User: The target is an ASCH domain-containing protein from Paeniclostridium sordellii.

Target sequence: MKHIMHLKNDYFNLIDKNLKSIELRIYDQKRRLISVGDNIEFVNSLDAKTSILVEVTNIEIFRSFKDLIEHTDKKLLGWAHLSEDTILDKLREIYSIDDENKFGVVKITFKKIER

Starting minibinder: GELSEEELEEEEKEEFKQRVLNVLRKKLDEAMEEIKREFPPSERGKKLRQRLKEEVKEVLKAAAKHDEPNKKFITPEFVEEVKDILEDEIGSMV

Predicted structure:
Amino acid sequence: MKHIMHLKNDYFNLIDKNLKSIELRIYDQKRRLISVGDNIEFVNSLDAKTSILVEVTNIEIFRSFKDLIEHTDKKLLGWAHLSEDTILDKLREIYSIDDENKFGVVKITFKKIER
Amino acid sequence: GELSEEELEEEEKEEFKQRVLNVLRKKLDEAMEEIKREFPPSERGKKLRQRLKEEVKEVLKAAAKHDEPNKKFITPEFVEEVKDILEDEIGSMV
Repeated sequence: MKHIMHLKNDYFNLIDKNLKSIELRIYDQKRRLISVGDNIEFVNSLDAKTSILVEVTNIEIFRSFKDLIEHTDKKLLGWAHLSEDTILDKLREIYSIDDENKFGVVKITFKKIER
Repeated sequence: GELSEEELEEEEKEEFKQRVLNVLRKKLDEAMEEIKREFPPSERGKKLRQRLKEEVKEVLKAAAKHDEPNKKFITPEFVEEVKDILEDEIGSMV
């Protein structure tokens, strides 16, 4: 099954450079459809005709972003130089605590498909 | 080789969608800076999601009034697609 996710250019480029192989999201209805072995097409926000195709290699569900970050190598997120507290503050800037509590969070691990 | 009438209309819809998205991206970047100044981190995500809904409604309302050739593209499915794209992009900031 193939899924489409749109990314801001900076984060799209991290995946393109193999500096980011994990994506974090609220485990909402859209994310609950994603399974190991599925494909994700990441679409660049600056150029909708540019995309990267990846294969999902692992899916891990956590009750909170705090738990997720505690079990994740920060290098794989592209944030090796930031503290855990700083990463959590950035997540709070984009996700509500209510949604996090209601749905939980997901760590999606992937690898690029080279063709 | 020539594009069918349906293919030309899809290109017009895509161009319109990209213009709408670019306007919204700028407005959401500005809203994020405002939200950072006004609210503590624990509240910012909720405020941003509320602002997303408001901005999508206002931008598409303005387009419906001032962009008559493209008004036909503003369907419930189009609105949901625009929201979905922006929510994906907001979530990619980590």

Reply: All structures and binding effects here are predicted by computation, not measured in a laboratory.

User: The first step is D88T with M93F. Binder Asp88 forms salt bridges with target Arg25, Lys30 and Arg31 and hydrogen-bonds to the backbone of target His6. Binder Met93 rests against target Tyr11 and Ile94. What happens?

Reply: The pair scores far below the starting design, which remains the current lead. The variant cannot be placed reliably on the target. Threonine lacks the charge that suits that basic cluster, though the stiffer phenylalanine may also contribute.

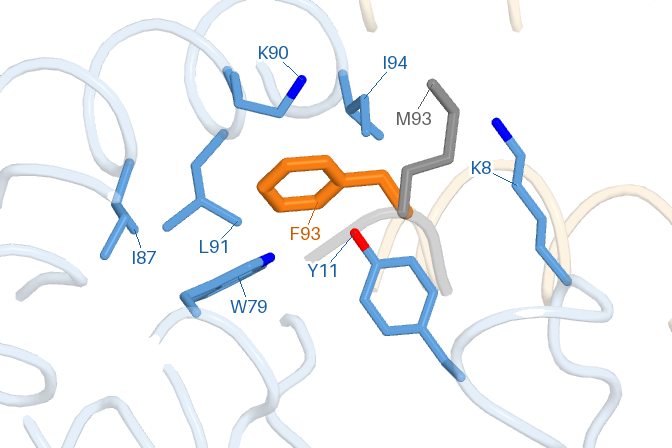
M93F near target Tyr11, Trp79 and Ile94, with the old side chain gray, the new one orange and target residues blue. The close-ups each come from a single predicted structure, whose polar contacts are dashed; the text follows the consensus of the predictions, so the two can differ.

User: What about R44E with D88E? Binder Arg44 pairs with target Glu93, and Asp88 sits in the basic cluster.

Reply: That is a large predicted loss, again with an uncertain binding position. Binder Glu44 could repel target Glu93, while Glu88 keeps its charge but may be too long.

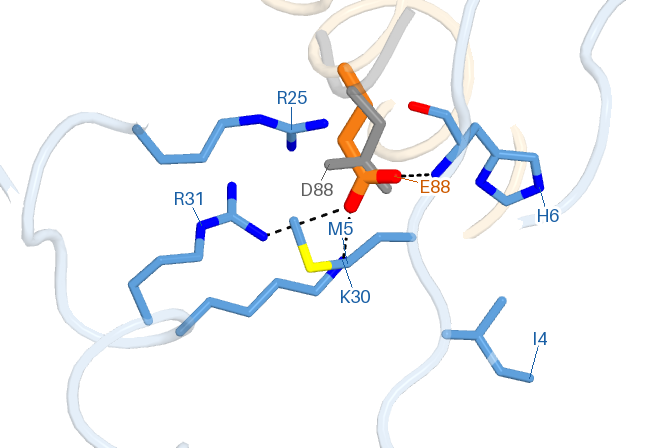
D88E beside target His6, Arg25, Lys30 and Arg31.

User: And K36F with P41Y? Binder Lys36 makes a salt bridge with target Glu93, while Pro41 only grazes target Asp89, Arg92 and Glu93.

Reply: This scores below the current lead. Both rings lie against target Glu93, and the tyrosine also reaches target Asp89. The added contact may not repay the lost charge pair.

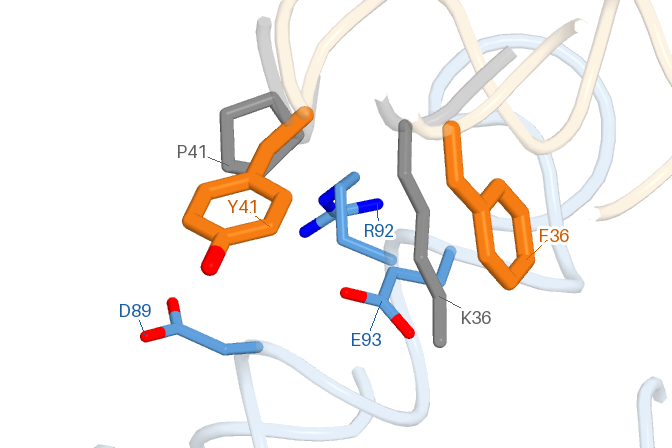
P41Y and K36F with target Asp89, Arg92 and Glu93.

User: Next come S42P, A64V and K65P. Binder Ser42 brushes target Ile97, and the other two have no lasting target contact.

Reply: Together they give a predicted gain, and all three enter the new current lead. Their contacts are essentially unchanged and don't explain it. Proline near the start of the second helix might steady the binder's shape, but that is conjecture.

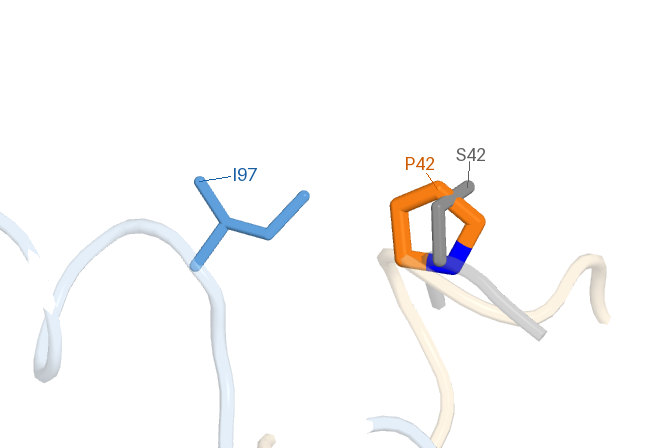
S42P next to target Ile97.

User: How do R49Q, D88H and S92G fare? Binder Arg49 hydrogen-bonds to the backbone of target Ile94 and leans on target Tyr95. Asp88 holds the basic cluster, and Ser92 bonds to the backbone of target Lys8.

Reply: They are predicted to be very damaging. Binder Gln49 keeps the hydrogen bond but leaves the tyrosine, and Gly92 loses its bond. His88 bonds to target Arg25 and Arg31 without salt bridges, and binder Glu89 lets go of target His6. Binder Asp84 picks up target Arg31, but the region probably loosens overall.

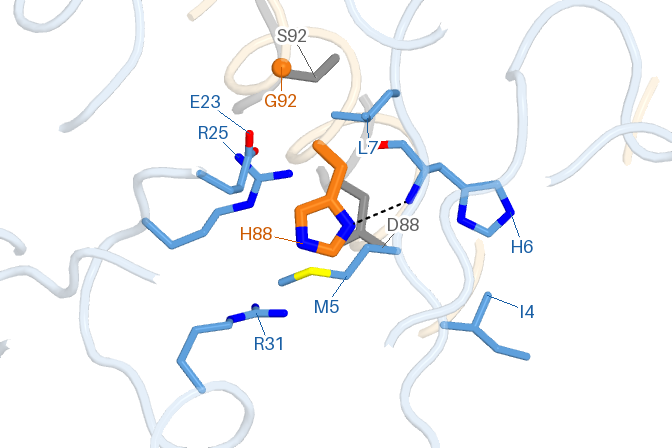
D88H and S92G near target His6, Leu7, Arg25 and Arg31.

User: What about V79A with K83E? Both binder residues are in the fourth helix, without steady target contact.

Reply: They are predicted to be tolerated, scoring about level with the current lead, and are not kept. Neither new residue engages the target. The backbone of binder Val94 gains a hydrogen bond to target Lys20, with no evident benefit.

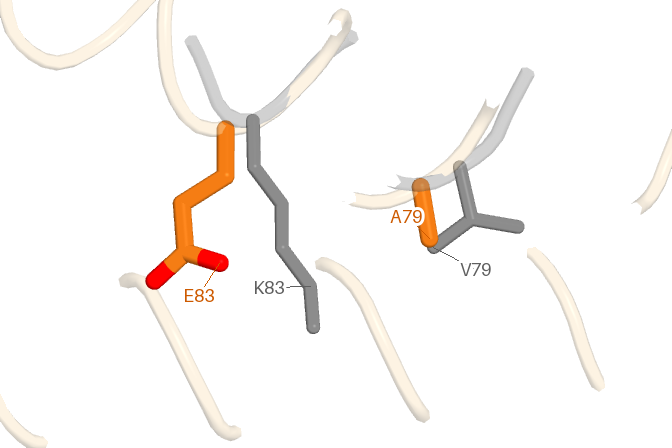
V79A and K83E, with no target residue near enough to show.

User: Now P41L with D67E. Binder Pro41 just skims target Arg92, and Asp67 is in a loop with no regular target contact.

Reply: The result is a large predicted gain, and both edits join the current lead. Binder Leu41 settles against target Asp89, Arg92 and Glu93, and binder Glu89 adds contact with target Leu7. Glu67 stays off the interface. Leucine plausibly covers the carbon portions of those charged side chains, although its effect is not separated from D67E.

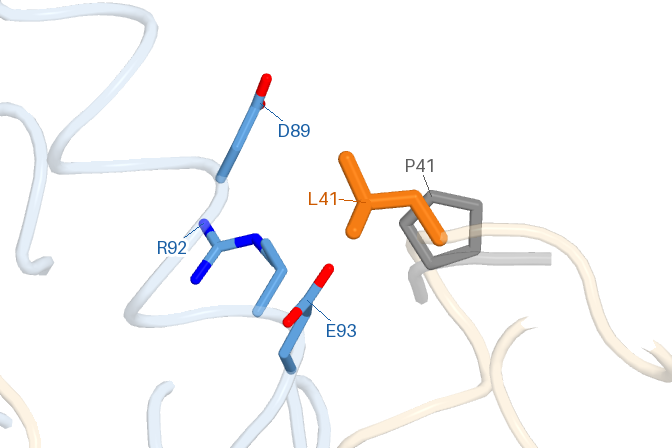
P41L against target Asp89, Arg92 and Glu93.

User: And R49E with D88W? Binder Arg49 contacts target Ile94 and Tyr95, and Asp88 pairs with the basic cluster.

Reply: This scores far below the current lead. Binder Glu49 loses those contacts and sits near the like-charged target Asp99. Trp88 lies against target Met5, Arg25, Arg31 and Ile34 but cannot form salt bridges, and binder Lys36 loses its own. Poorer charge matching probably outweighs the ring's contacts.

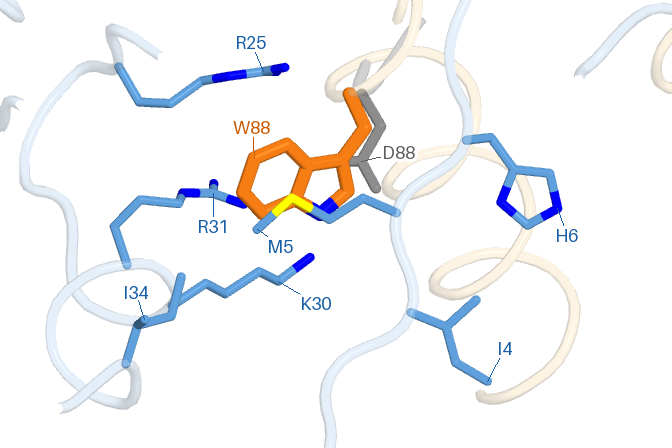
D88W among target Met5, Arg25, Arg31 and Ile34.

User: The next step is E14M, L41A and D84S. Binder Glu14 grazes target Ala48, Leu41 covers target Asp89, Arg92 and Glu93, and Asp84 pairs with target Lys30.

Reply: The prediction is a large loss. Binder Met14 has no steady contact, Ala41 hardly reaches the target, and Ser84 offers target Lys30 only a hydrogen bond. Binder Met93 also shifts from target Tyr11 toward Trp79. Less coverage at 41 and lost charge at 84 are both plausible causes.

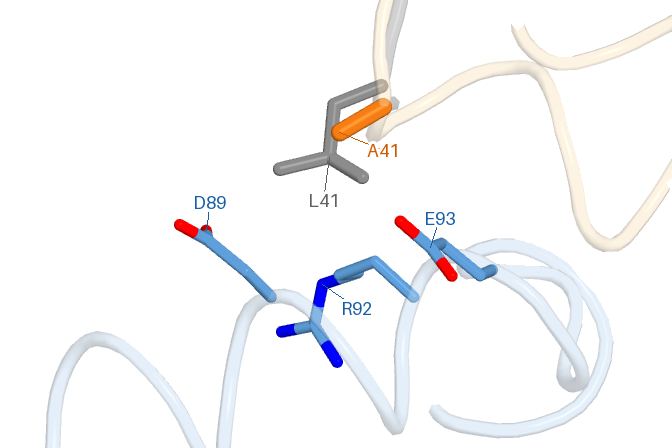
L41A facing target Asp89, Arg92 and Glu93.

User: What do L8E and E12L do? Both positions are in the binder's first helix, with no persistent target contact.

Reply: They score about the same as the current lead, which stays unchanged. The new residues also keep clear of the target, probably explaining the tolerance.

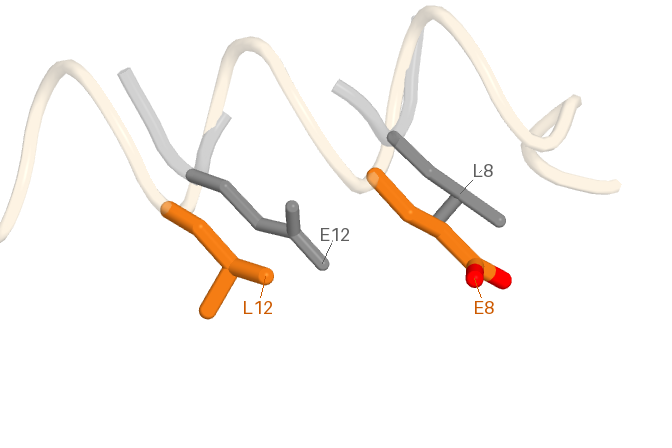
L8E and E12L, with no target residue within drawing range.

User: How about K46F with S92R? Binder Lys46 pairs with target Asp98, while Ser92 nestles against target Leu7 and bonds to the backbone of target Lys8.

Reply: These are predicted to be highly damaging, and no dependable arrangement of the complex emerges. Phenylalanine cannot keep the salt bridge, and arginine may be too large and too positive beside target Lys8, Lys20 and Arg25.

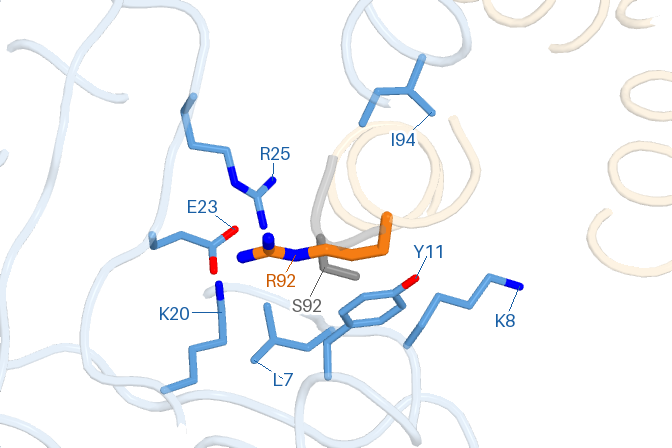
S92R, overlaid on the current lead's pose, near target Leu7, Lys8, Lys20 and Arg25.

User: Then G45S, I85N and I90W? Binder Gly45 makes a backbone-to-backbone hydrogen bond with target Arg92, Ile85 touches target His6, and Ile90 touches target Ile94.

Reply: The trio scores well below the current lead, a large loss. Binder Ser45 contacts target Ile94, Tyr95 and Ser96 in place of Arg92, and binder Arg49 leaves target Tyr95. Asn85 adds a hydrogen bond to target His6, but Trp90 only skims target Lys8 and Ile94. The larger residues at 45 and 90 may disturb a close fit.

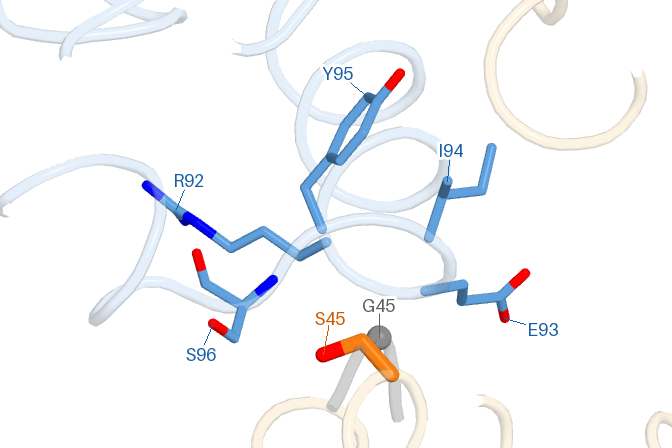
G45S beside target Arg92, Ile94, Tyr95 and Ser96.

User: What about P42F, D88L and G91W? Binder Pro42 brushes target Ile97, Asp88 holds the basic cluster, and Gly91 lightly contacts target Glu23, Leu24, Arg25, Ile94 and Tyr95.

Reply: A large predicted loss follows, with the binder's placement unresolved. Leucine removes the negative charge, and tryptophan probably has little room where glycine sat. The part played by P42F is unknown.

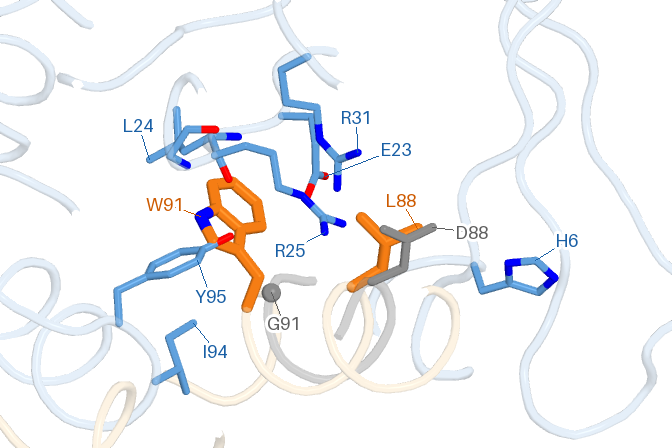
D88L and G91W, superimposed on the current lead's pose, near target Glu23, Arg25, Arg31 and Tyr95.

User: And K46V with R49W? Binder Lys46 pairs with target Asp98, and Arg49 contacts target Ile94 and Tyr95.

Reply: This is a predicted loss. Binder Trp49 preserves both contacts, but Val46 merely grazes target Ser96, and binder Lys36 parts from target Glu93. Removing positive charges beside an acidic surface is a likely cost.

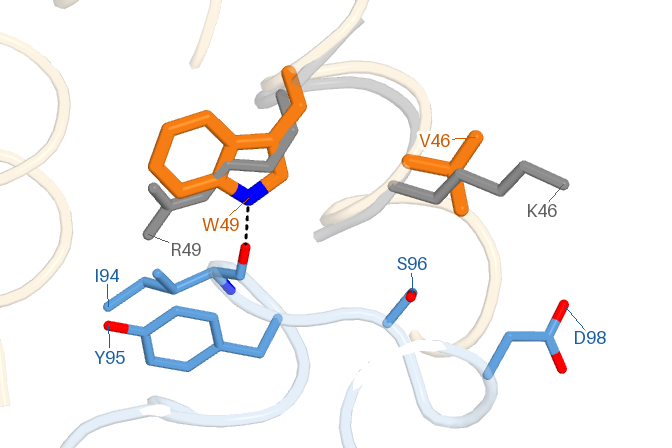
R49W and K46V with target Ile94, Tyr95, Ser96 and Asp98.

User: What happens with L41P and P42S, which restore the starting residues? Binder Leu41 lies on target Asp89, Arg92 and Glu93, and Pro42 is at the edge of target Ile97.

Reply: The variant scores far below the current lead. Binder Pro41 makes only faint contact, while Ser42 still brushes target Ile97. Binder Asp29, Lys36 and Lys46 lose their salt bridges to target Lys8, Glu93 and Asp98, respectively. This suggests that the leucine and proline together help seat the binder.

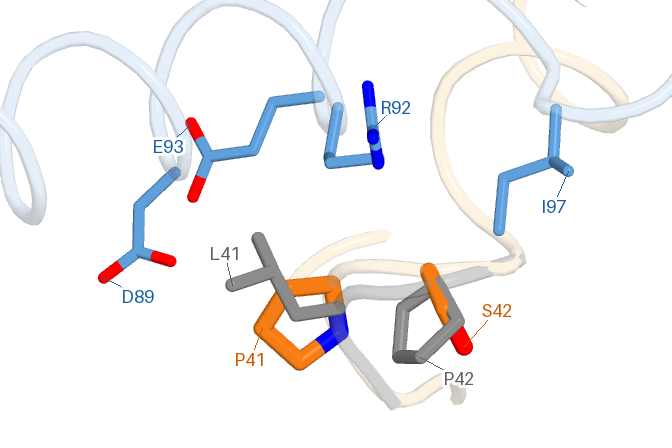
L41P and P42S near target Asp89, Arg92, Glu93 and Ile97.

User: Next are K36F, D84N and S92D. Binder Lys36 pairs with target Glu93, Asp84 pairs with target Lys30, and Ser92 contacts target Leu7 and Lys8.

Reply: The combination is predicted to be severely damaging and yields no trustworthy pose. It removes charged partners from both ends of the interface, and the new aspartate may sit badly near target Glu23.

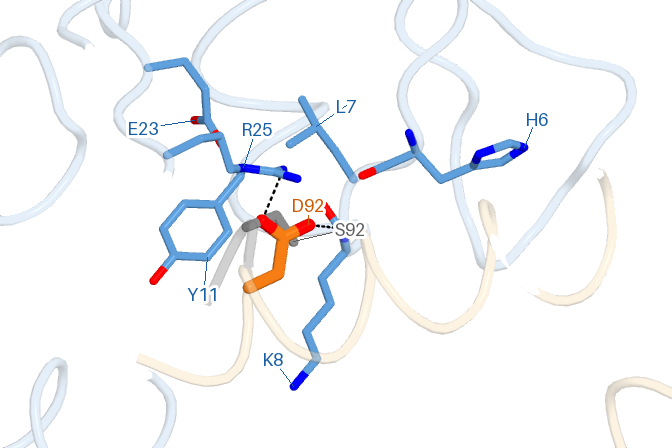
S92D among target Leu7, Lys8, Tyr11 and Glu23.

User: How does K36G with P42S do? The old binder residues pair with target Glu93 and brush target Ile97, respectively.

Reply: It brings a large predicted loss. Binder Gly36 has no steady target contact, and Ser42 touches much what proline did. The missing salt bridge may matter, and both edits could make the backbone more flexible.

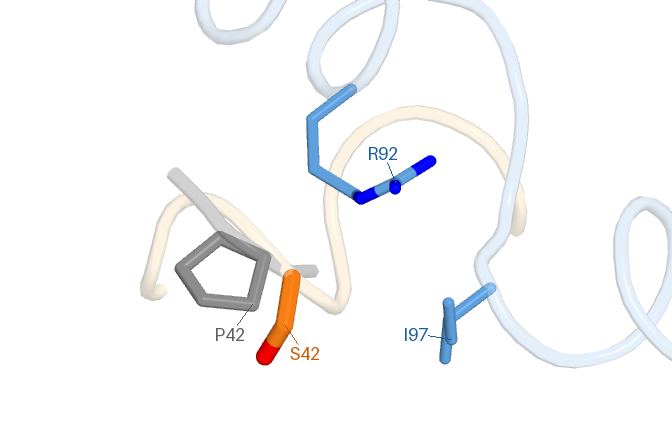
P42S near target Arg92 and Ile97.

User: And L41K, R44F and P69E? Binder Leu41 covers target Asp89, Arg92 and Glu93, Arg44 pairs with that same glutamate, and Pro69 has no steady target contact.

Reply: These score far below the current lead. Binder Lys41 forms a salt bridge with target Glu93, but Phe44 only rests against it, and Glu69 stays clear. Binder Asp29 and Lys36 lose their salt bridges, and the Gly45 backbone bond moves from target Arg92 to Glu93. The new charge pair apparently cannot offset the rearrangement.

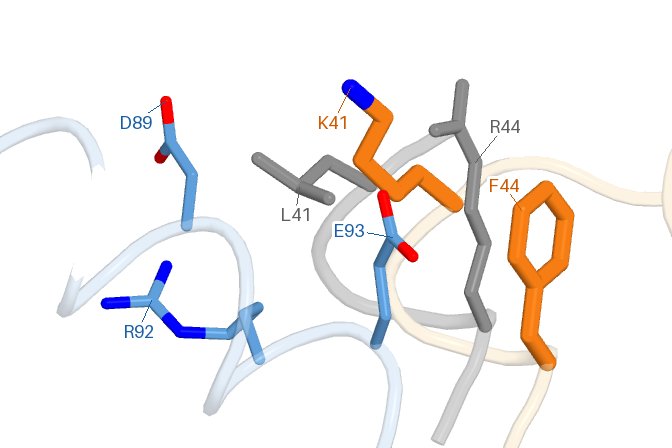
L41K and R44F with target Asp89, Arg92 and Glu93.

User: Which design is best overall, and what does this target want?

Reply: The best carries P41L, S42P, A64V, K65P and D67E. It scores far above the start, with a confidently predicted interface.

Final sequence: GELSEEELEEEEKEEFKQRVLNVLRKKLDEAMEEIKREFPLPERGKKLRQRLKEEVKEVLKAAVPHEEPNKKFITPEFVEEVKDILEDEIGSMV

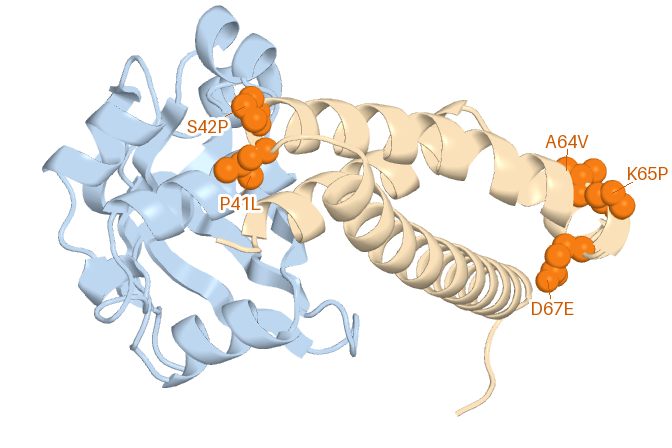
The final complex, with the target pale blue, the binder pale orange and the side chains changed from the start as orange spheres.

Every step combines edits, so preferences at single positions are inferences. The predictions favor aspartates at binder positions 84 and 88, facing target Arg25, Lys30 and Arg31. Every variant replacing Asp88 scores far lower, even with glutamate. Nearby, they favor keeping binder Glu89 against target His6, small residues at 91 and 92, and Ile90 and Met93 against target Ile94 and Tyr11, respectively.

On the target's acidic side, they favor positive binder residues: Lys36 and Arg44 for target Glu93, Lys46 for target Asp98, and Arg49 beside target Tyr95. Leucine at binder position 41, proline at 42 and glycine at 45 appear to complete the fit.

Binder positions 8, 12, 79 and 83 tolerate the changes tried. The predictions argue against reversing interface charges, trading salt bridges for hydrophobic bulk, and crowding places where a small residue lets the binder approach the target's backbone.